Q: The target is a chemotaxis phosphatase CheX-like domain-containing protein from Heliobacteriaceae.

Target sequence: MRNSLAGSTKEVLRSMAGILVDEQPCPVGGGFKTTCDYTGAMLVIGRRTAMITLSMNREAATLVVAYMTGISPTELGEDDVADGMAELVNMIAGSSKSSLVGTDFHFRITLPFVLVGENQHIVYKSKPVDRCRHYFAGDIEAILELVYLEG

Starting minibinder: MIKIRGYLKIIQVWDDGTALPLGPDYEEAKKEVLEFVKGKVSPEEYEEVLEALEYLKEVYEEIKKEEQ

Here is the predicted structure of the unmutated complex.
């Protein structure tokens, strides 16, 4: 699932928005905490429960959604950008699920939600068992995170 | 499509997949968590909730430090 999600992220950004990125080592300082203005999030439930998040700063999210919709960046509202981020995470998770259909490791996707603001944080009921973070850079920066949630 | 907005937003995710949006103040967030579980948990499960609240408090303290 982790490699599938990273590949899906690159492909979805390319196919839906014409945005080219490559996975790179995460910058010193984590890269998440000061530039996460839009985060699309989706819970995936199967043999285990995990949260998928896709985070971008405001400038990156606006640009990506502008390309997805063909709407000028100056004409996009905050709701439009949020809707695009939710669609992105949904397509990334859905793409990964379709590749796993009929395997012992397939999963159920829940409805996405989006956090809009500055310096956002997602907290789990219990300390996560494991995290897998993918940093992307190129035309824009983005962080995809897979967080395994089990008590 | 569910959208949660705010100047500072904290989302707590539970074992059943519920995402509980919480505000920036820990004491108010604690009240929301306790109300969320009210009437839904056994005494044993309630002890797990108290442990979750201690972890949540640690997260709020770390976030506060990062913002200073």
């Amino acid at each position: 699932m982790r490699n599938s999600l990273a590949g899906s992220t690159k492909e979805v950004l390319r196919s839906m928005a014409g945005i080219l990125v490559d996975e790179q080592p995460c910058p010193v300082g984590g890269g998440f905490k000061t530039t996460c203005d839009y985060t699309g999030a989706m819970l995936v439930i199967g043999r285990r429960t995990a949260m998928i998040t896709l985070s971008m700063n405001r400038e990156a999210a606006t640009l990506v959604v502008a390309y997805m919709t063909g709407i000028s960046p100056t004409e996009l509202g905050e709701d439009d950008v949020a809707d695009g981020m939710a669609e992105l995470v949904n397509m990334i998770a859905g793409s990964s699920k379709s590749s796993l259909v009929g395997t012992d490791f397939h999963f159920r996707i829940t409805l996405p939600f989006v956090l809009v603001g500055e310096n956002q944080h997602i907290v789990y009921k219990s300390k996560p068992v494991d995290r897998c973070r993918h940093y992307f850079a190129g035309d824009i920066e983005a962080i995809l995170e897979l967080v395994y949630l089990e008590g | 499509m569910i959208k949660i907005r705010g100047y500072l937003k904290i989302i707590q995710v539970w074992d059943d997949g519920t995402a509980l949006p919480l505000g920036p103040d820990y004491e108010e967030a604690k009240k929301e968590v306790l109300e969320f579980v009210k009437g839904k948990v056994s005494p044993e499960e309630y002890e797990e909730v108290l442990e979750a609240l201690e972890y949540l408090k640690e997260v709020y303290e770390e976030i506060k430090k990062e913002e200073q």

A: All structures and binding effects discussed here are predicted by computation, not measured.

Q: What does W14F/E66D do to the starting binder?

A: Predicted binding is reduced. In the template, meaning the best design so far, W14 rests against target K125 and E66 grazes target H121. The variant cannot be placed reliably, so neither shortened side chain can be singled out.

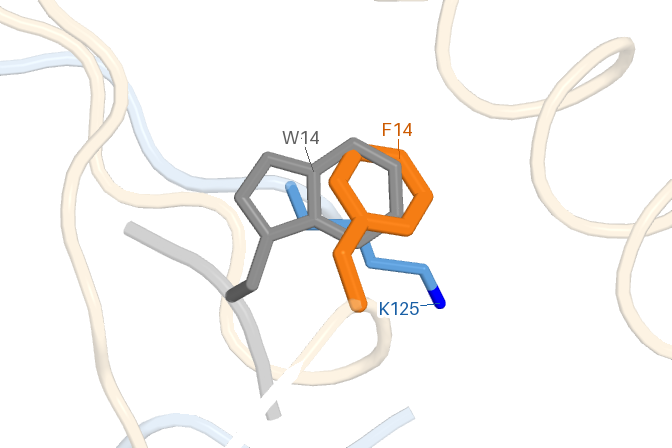
W14F beside target K125, with the old side chain gray, the new one orange and the target blue. The close-ups each come from a single predicted structure, whose polar contacts are dashed; the text counts only contacts that most of the models share.

Q: What about K3N?

A: Predicted binding is essentially unchanged, so the template stays. This loop lysine packs against target A82 and forms a salt bridge with D83. Asparagine only brushes the surface, suggesting that the bridge contributes little.

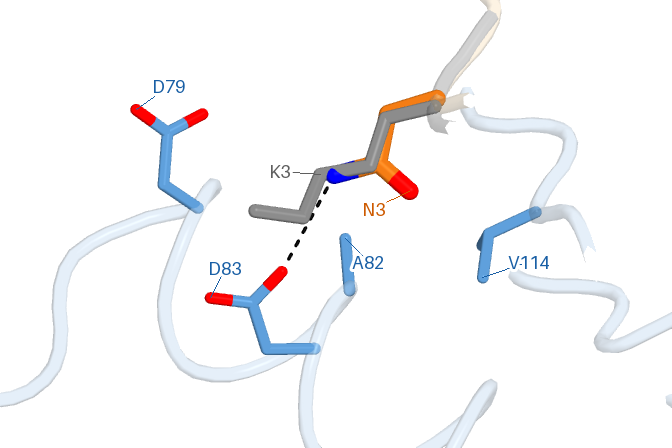
K3N with target D79, A82, D83 and V114.

Q: And K3R, which keeps the charge?

A: Predicted binding is again about the same, and lysine stays. Arginine pairs with target E78 and D79 instead of D83, while binder G6 loses a backbone hydrogen bond to target V116.

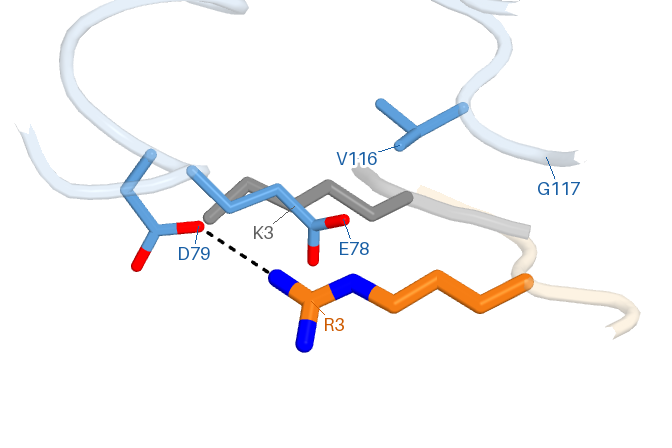
K3R with target E78, D79, V116 and G117.

Q: How does V13L/I63S fare?

A: It is a poorer predicted binder, with no dependable pose. The template's V13 sits in a strand paired with target V123 and K125, and its helical I63 lies against target H121. Either added bulk in the strand or lost hydrophobic surface on the helix could be responsible.

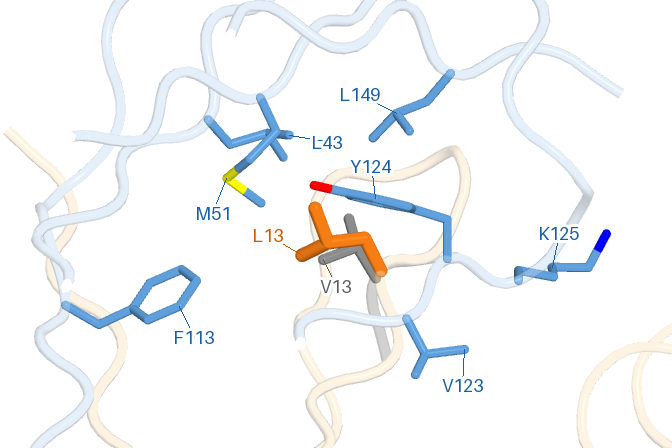
V13L among target L43, M51, F113 and Y124.

Q: What happens with K3I/V13F?

A: Predicted binding is reduced, and the binder's placement is uncertain. Isoleucine cannot form the salt bridge to target D83, and phenylalanine needs more room than the valine beside target Y124. This variant does not separate those effects.

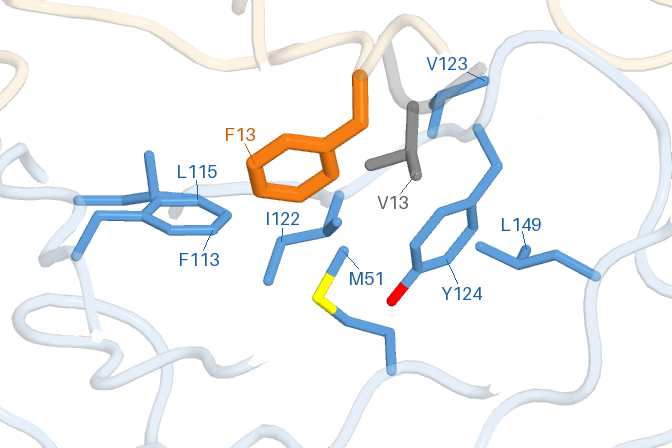
V13F among target M51, F113, L115, I122 and Y124.

Q: What does Q12D do?

A: It gives a poorer predicted binder that lacks a reliable pose. Q12 only skims target V123, Y124 and K125, so its contacts explain little. Aspartate generally suits strands poorly and may unsettle the one that pairs with the target.

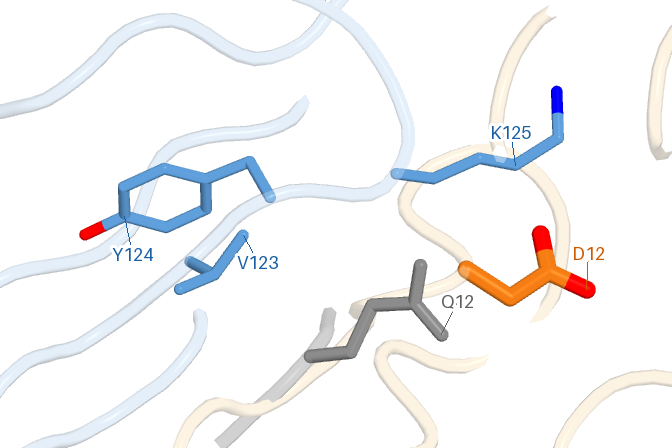
Q12D beside target V123, Y124 and K125.

Q: And E67D, near the binder's end?

A: Predicted binding hardly changes, and E67 stays. This helix residue has only glancing contact with target N119 and H121, which the shorter aspartate does not maintain.

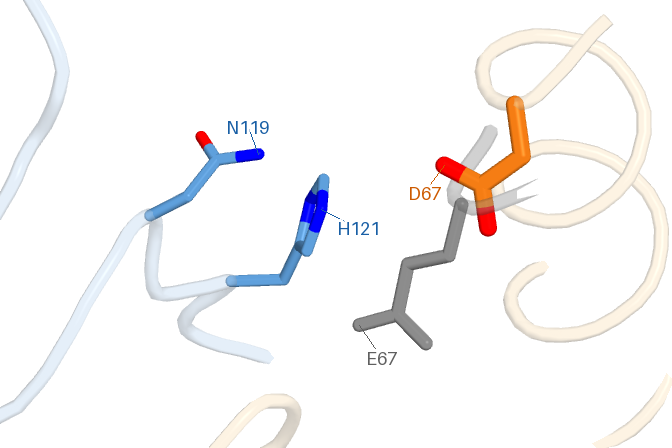
E67D near target N119 and H121.

Q: What about Y55E, in the same helix?

A: Predicted binding is reduced. Tyrosine lies against target S126 and K127, whereas the variant has no trustworthy placement. A smaller, charged side chain probably cannot replace the ring's broad packing surface.

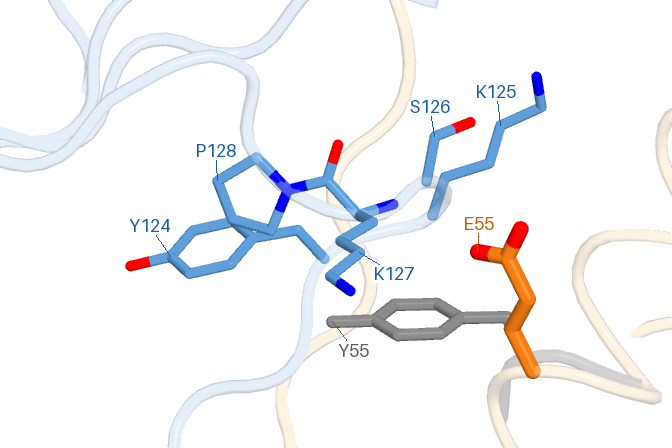
Y55E near target S126, K127 and P128.

Q: How does Y7K compare?

A: It is a better predicted binder and becomes the template. The loop tyrosine merely grazes target G117 and E118, and lysine finds no steady partner, so the benefit may be indirect. Elsewhere, binder Y55 and V59 gain packing on target K125 and F32 respectively, although binder G6 and L56 lose contacts.

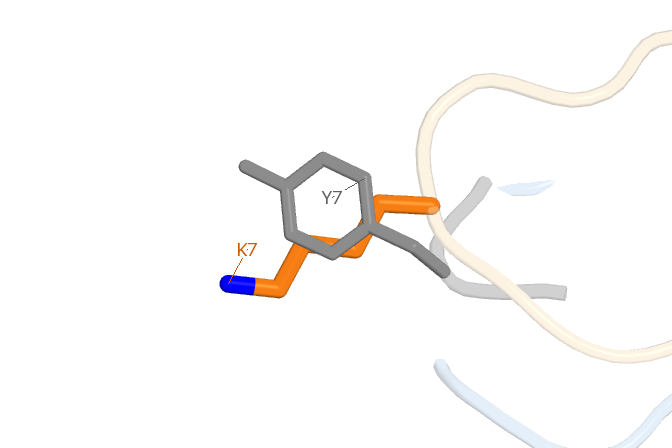
Y7K, with no target residue close enough to be drawn.

Q: What does L8A do next door?

A: Predicted binding is improved, and L8A joins Y7K in the template. A faint contact with target N119 gives way to one with Q120. Binder D15 gains a hydrogen bond to target Y124, while binder Q12 and Y55 lose some packing. A smaller side chain may let the loop settle, but the contacts offer no clear explanation.

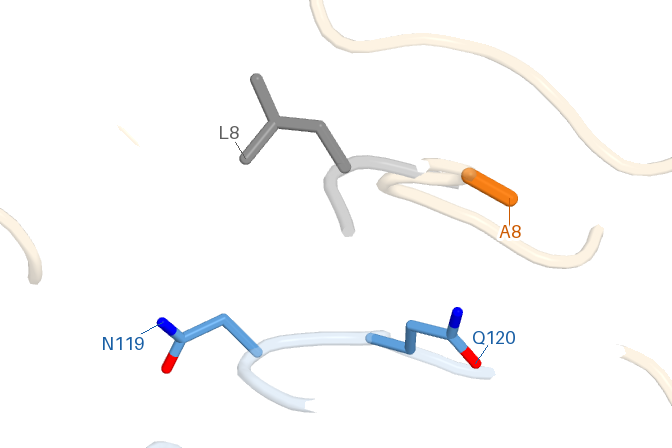
L8A near target N119 and Q120.

Q: What about I4V/Q12I?

A: This is a far poorer predicted binder. The template's I4 makes backbone hydrogen bonds with target V114 and V116 and packs against L115, while binder Q12 hardly reaches the target. Without a credible pose for the variant, the cause of the large drop is unclear.

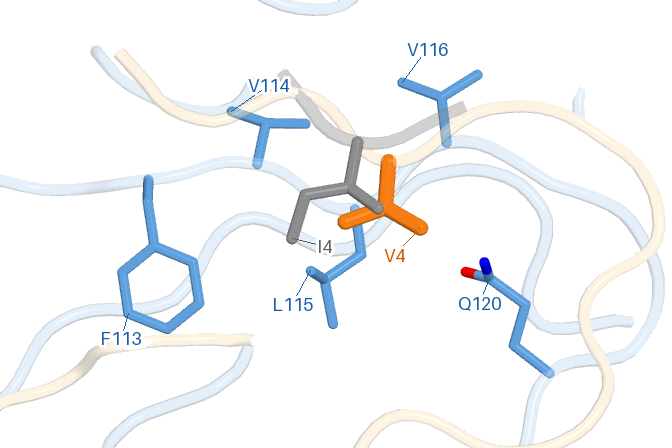
I4V with target F113, V114, L115, V116 and Q120.

Q: And I4V/K9A?

A: Predicted binding is reduced. Valine retains the contacts of I4, and alanine keeps the backbone bond to target H121. However, binder V13 loses packing on target F113, and binder D15 loses its bond to target Y124. Both variants containing I4V fall behind, but neither isolates it.

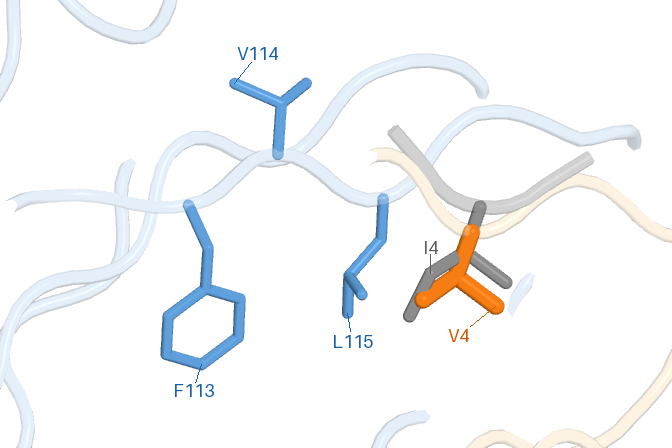
I4V beside target F113, V114 and L115.

Q: What does K3I do alone?

A: It leaves predicted binding about unchanged and is not kept. Isoleucine still touches target A82 but gives up salt bridges to D79 and D83, again suggesting that this charge is dispensable.

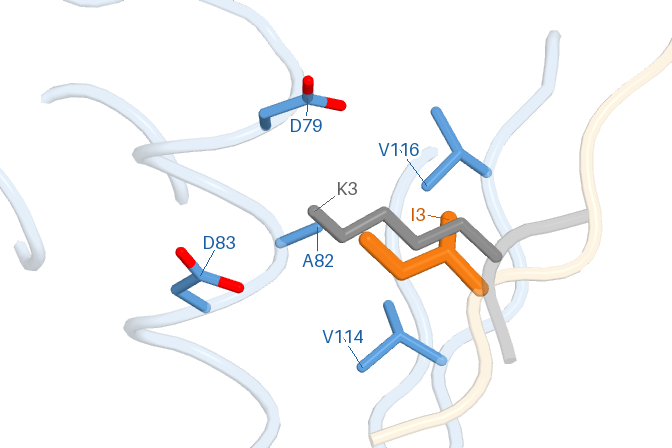
K3I with target D79, A82 and D83.

Q: How does D15M/I63L fare?

A: The variant is a poorer predicted binder. Methionine trades a salt bridge to target K125 and a hydrogen bond to Y124 for packing on target T49, L149 and E150. Leucine preserves the contact with target H121. The lost polar pairing is a plausible cause, though I63L may contribute.

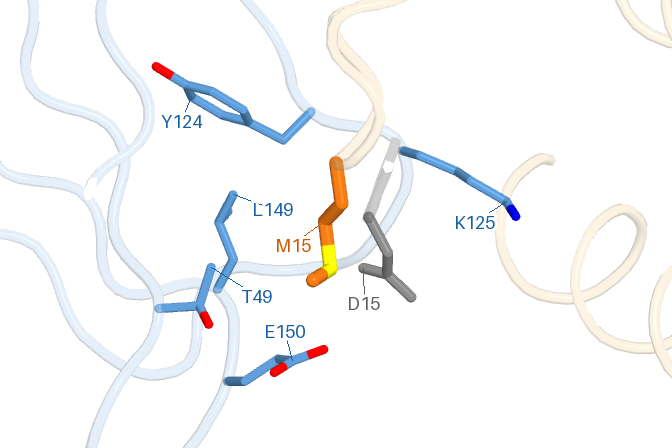
D15M among target T49, Y124, K125, L149 and E150.

Q: What happens with R5Y/G6Q?

A: Predicted binding is improved, and both mutations enter the template. Arginine's salt bridges to target E78 and D79 disappear. Tyrosine instead packs against target F113 and forms backbone bonds with V114 and V116, while glutamine hydrogen-bonds to target E78, which glycine did not reach. Binder M1 and I2 lose contacts, suggesting that the loop shifts along the target strand. Neither mutation can be credited alone.

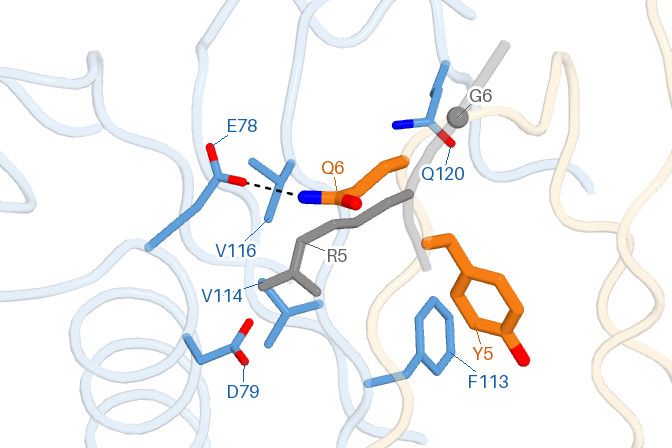
R5Y/G6Q with target E78, D79, F113, V114 and V116.

Q: What about I2E/E62K?

A: Predicted binding is roughly unchanged, so the template stands. Binder I2 packs against target A86 and P112, and binder E62 against target F32. Their replacements largely let go, so these contacts appear peripheral.

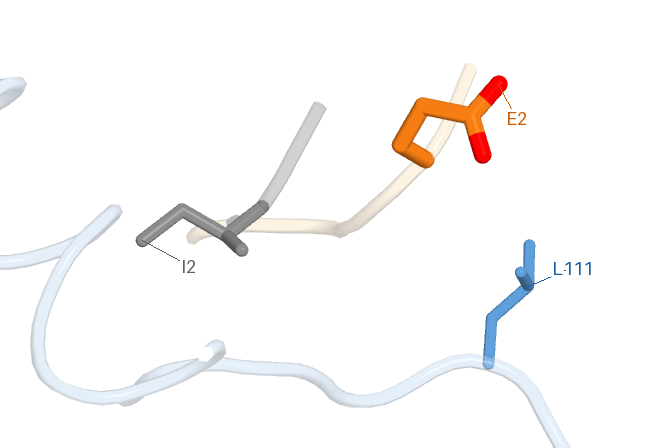
I2E near target L111.

Q: And V13F by itself?

A: Predicted binding is reduced. Phenylalanine keeps the backbone pairing and the contacts with target M51 and Y124, loses L43, and reaches F113, L115 and I122. Touching more residues need not mean fitting better, and the ring may crowd a site suited to valine.

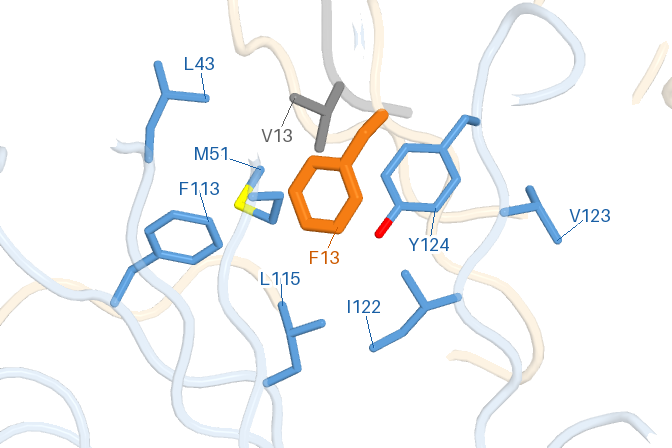
V13F among target L43, M51, F113, L115, I122 and Y124.

Q: What does I11W/A19P do?

A: It makes a better predicted binder, and both mutations are kept. Tryptophan preserves isoleucine's strand pairing and contact with target L115. It leaves target F113 but adds packing on Q120 and I122 and a hydrogen bond to the V116 backbone. Proline, in the binder's second strand, covers target F113 and L115, where alanine had no lasting contact. Together they may bury this hydrophobic patch more fully, though their separate contributions are unknown.

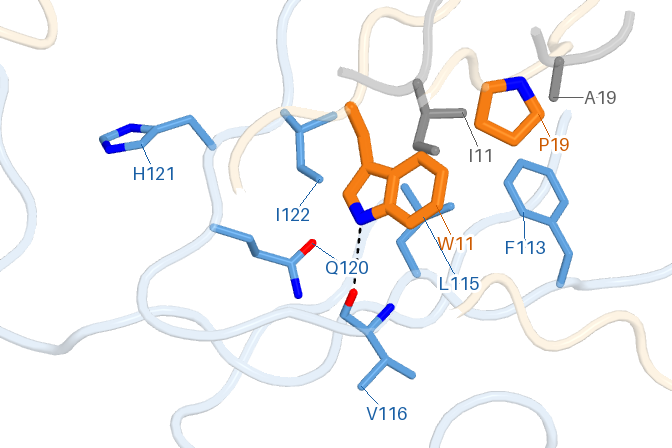
I11W/A19P with target F113, L115, V116, Q120 and I122.

Q: Which design is best overall?

A: The one carrying R5Y/G6Q/Y7K/L8A/I11W/A19P, a far better predicted binder than the start, with a confidently modelled interface.

Its sequence: MIKIYQKAKIWQVWDDGTPLPLGPDYEEAKKEVLEFVKGKVSPEEYEEVLEALEYLKEVYEEIKKEEQ

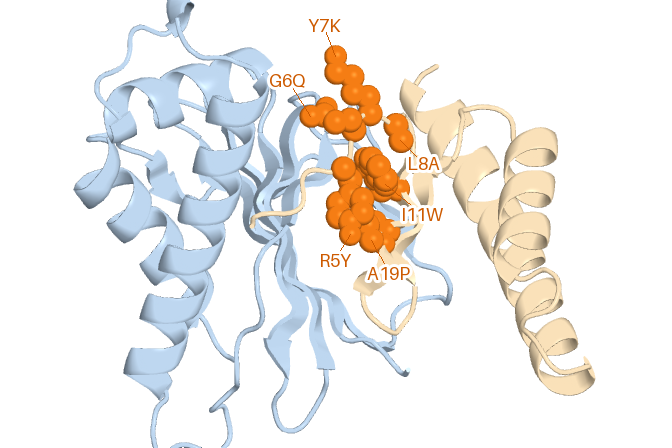
The final complex, with the target pale blue, the binder pale orange and side chains that differ from the start as orange spheres.

Q: What does this target want from a binder?

A: The predictions favor backbone pairing along its exposed strands. Binder K3, Y5 and A8 bond to the target stretch from V114 to V116, while binder K9, W11 and V13 follow target H121, V123 and K125.

Over the hydrophobic patch around target F113 and L115, they favor aromatic residues at binder positions 5 and 11 and proline at 19, with polar glutamine at 6 nearby, although all of these arrive in pairs. Lysine at 7 and a small alanine at 8 suit the loop, and compact valine suits position 13. The favored design also keeps binder Y55 against target S126 and K127, an acidic D15 beside target K125, and a hydrophobic I63 on target H121.

The predictions argue against phenylalanine at binder position 13, aspartate at 12 and glutamate at 55. Paired mutations also suggest caution in replacing binder I4, W14, D15 or I63. Positions 2, 3, 62 and 67 tolerate the substitutions tried, and salt bridges from position 3 to the target's acidic helix bring no evident gain in predicted binding.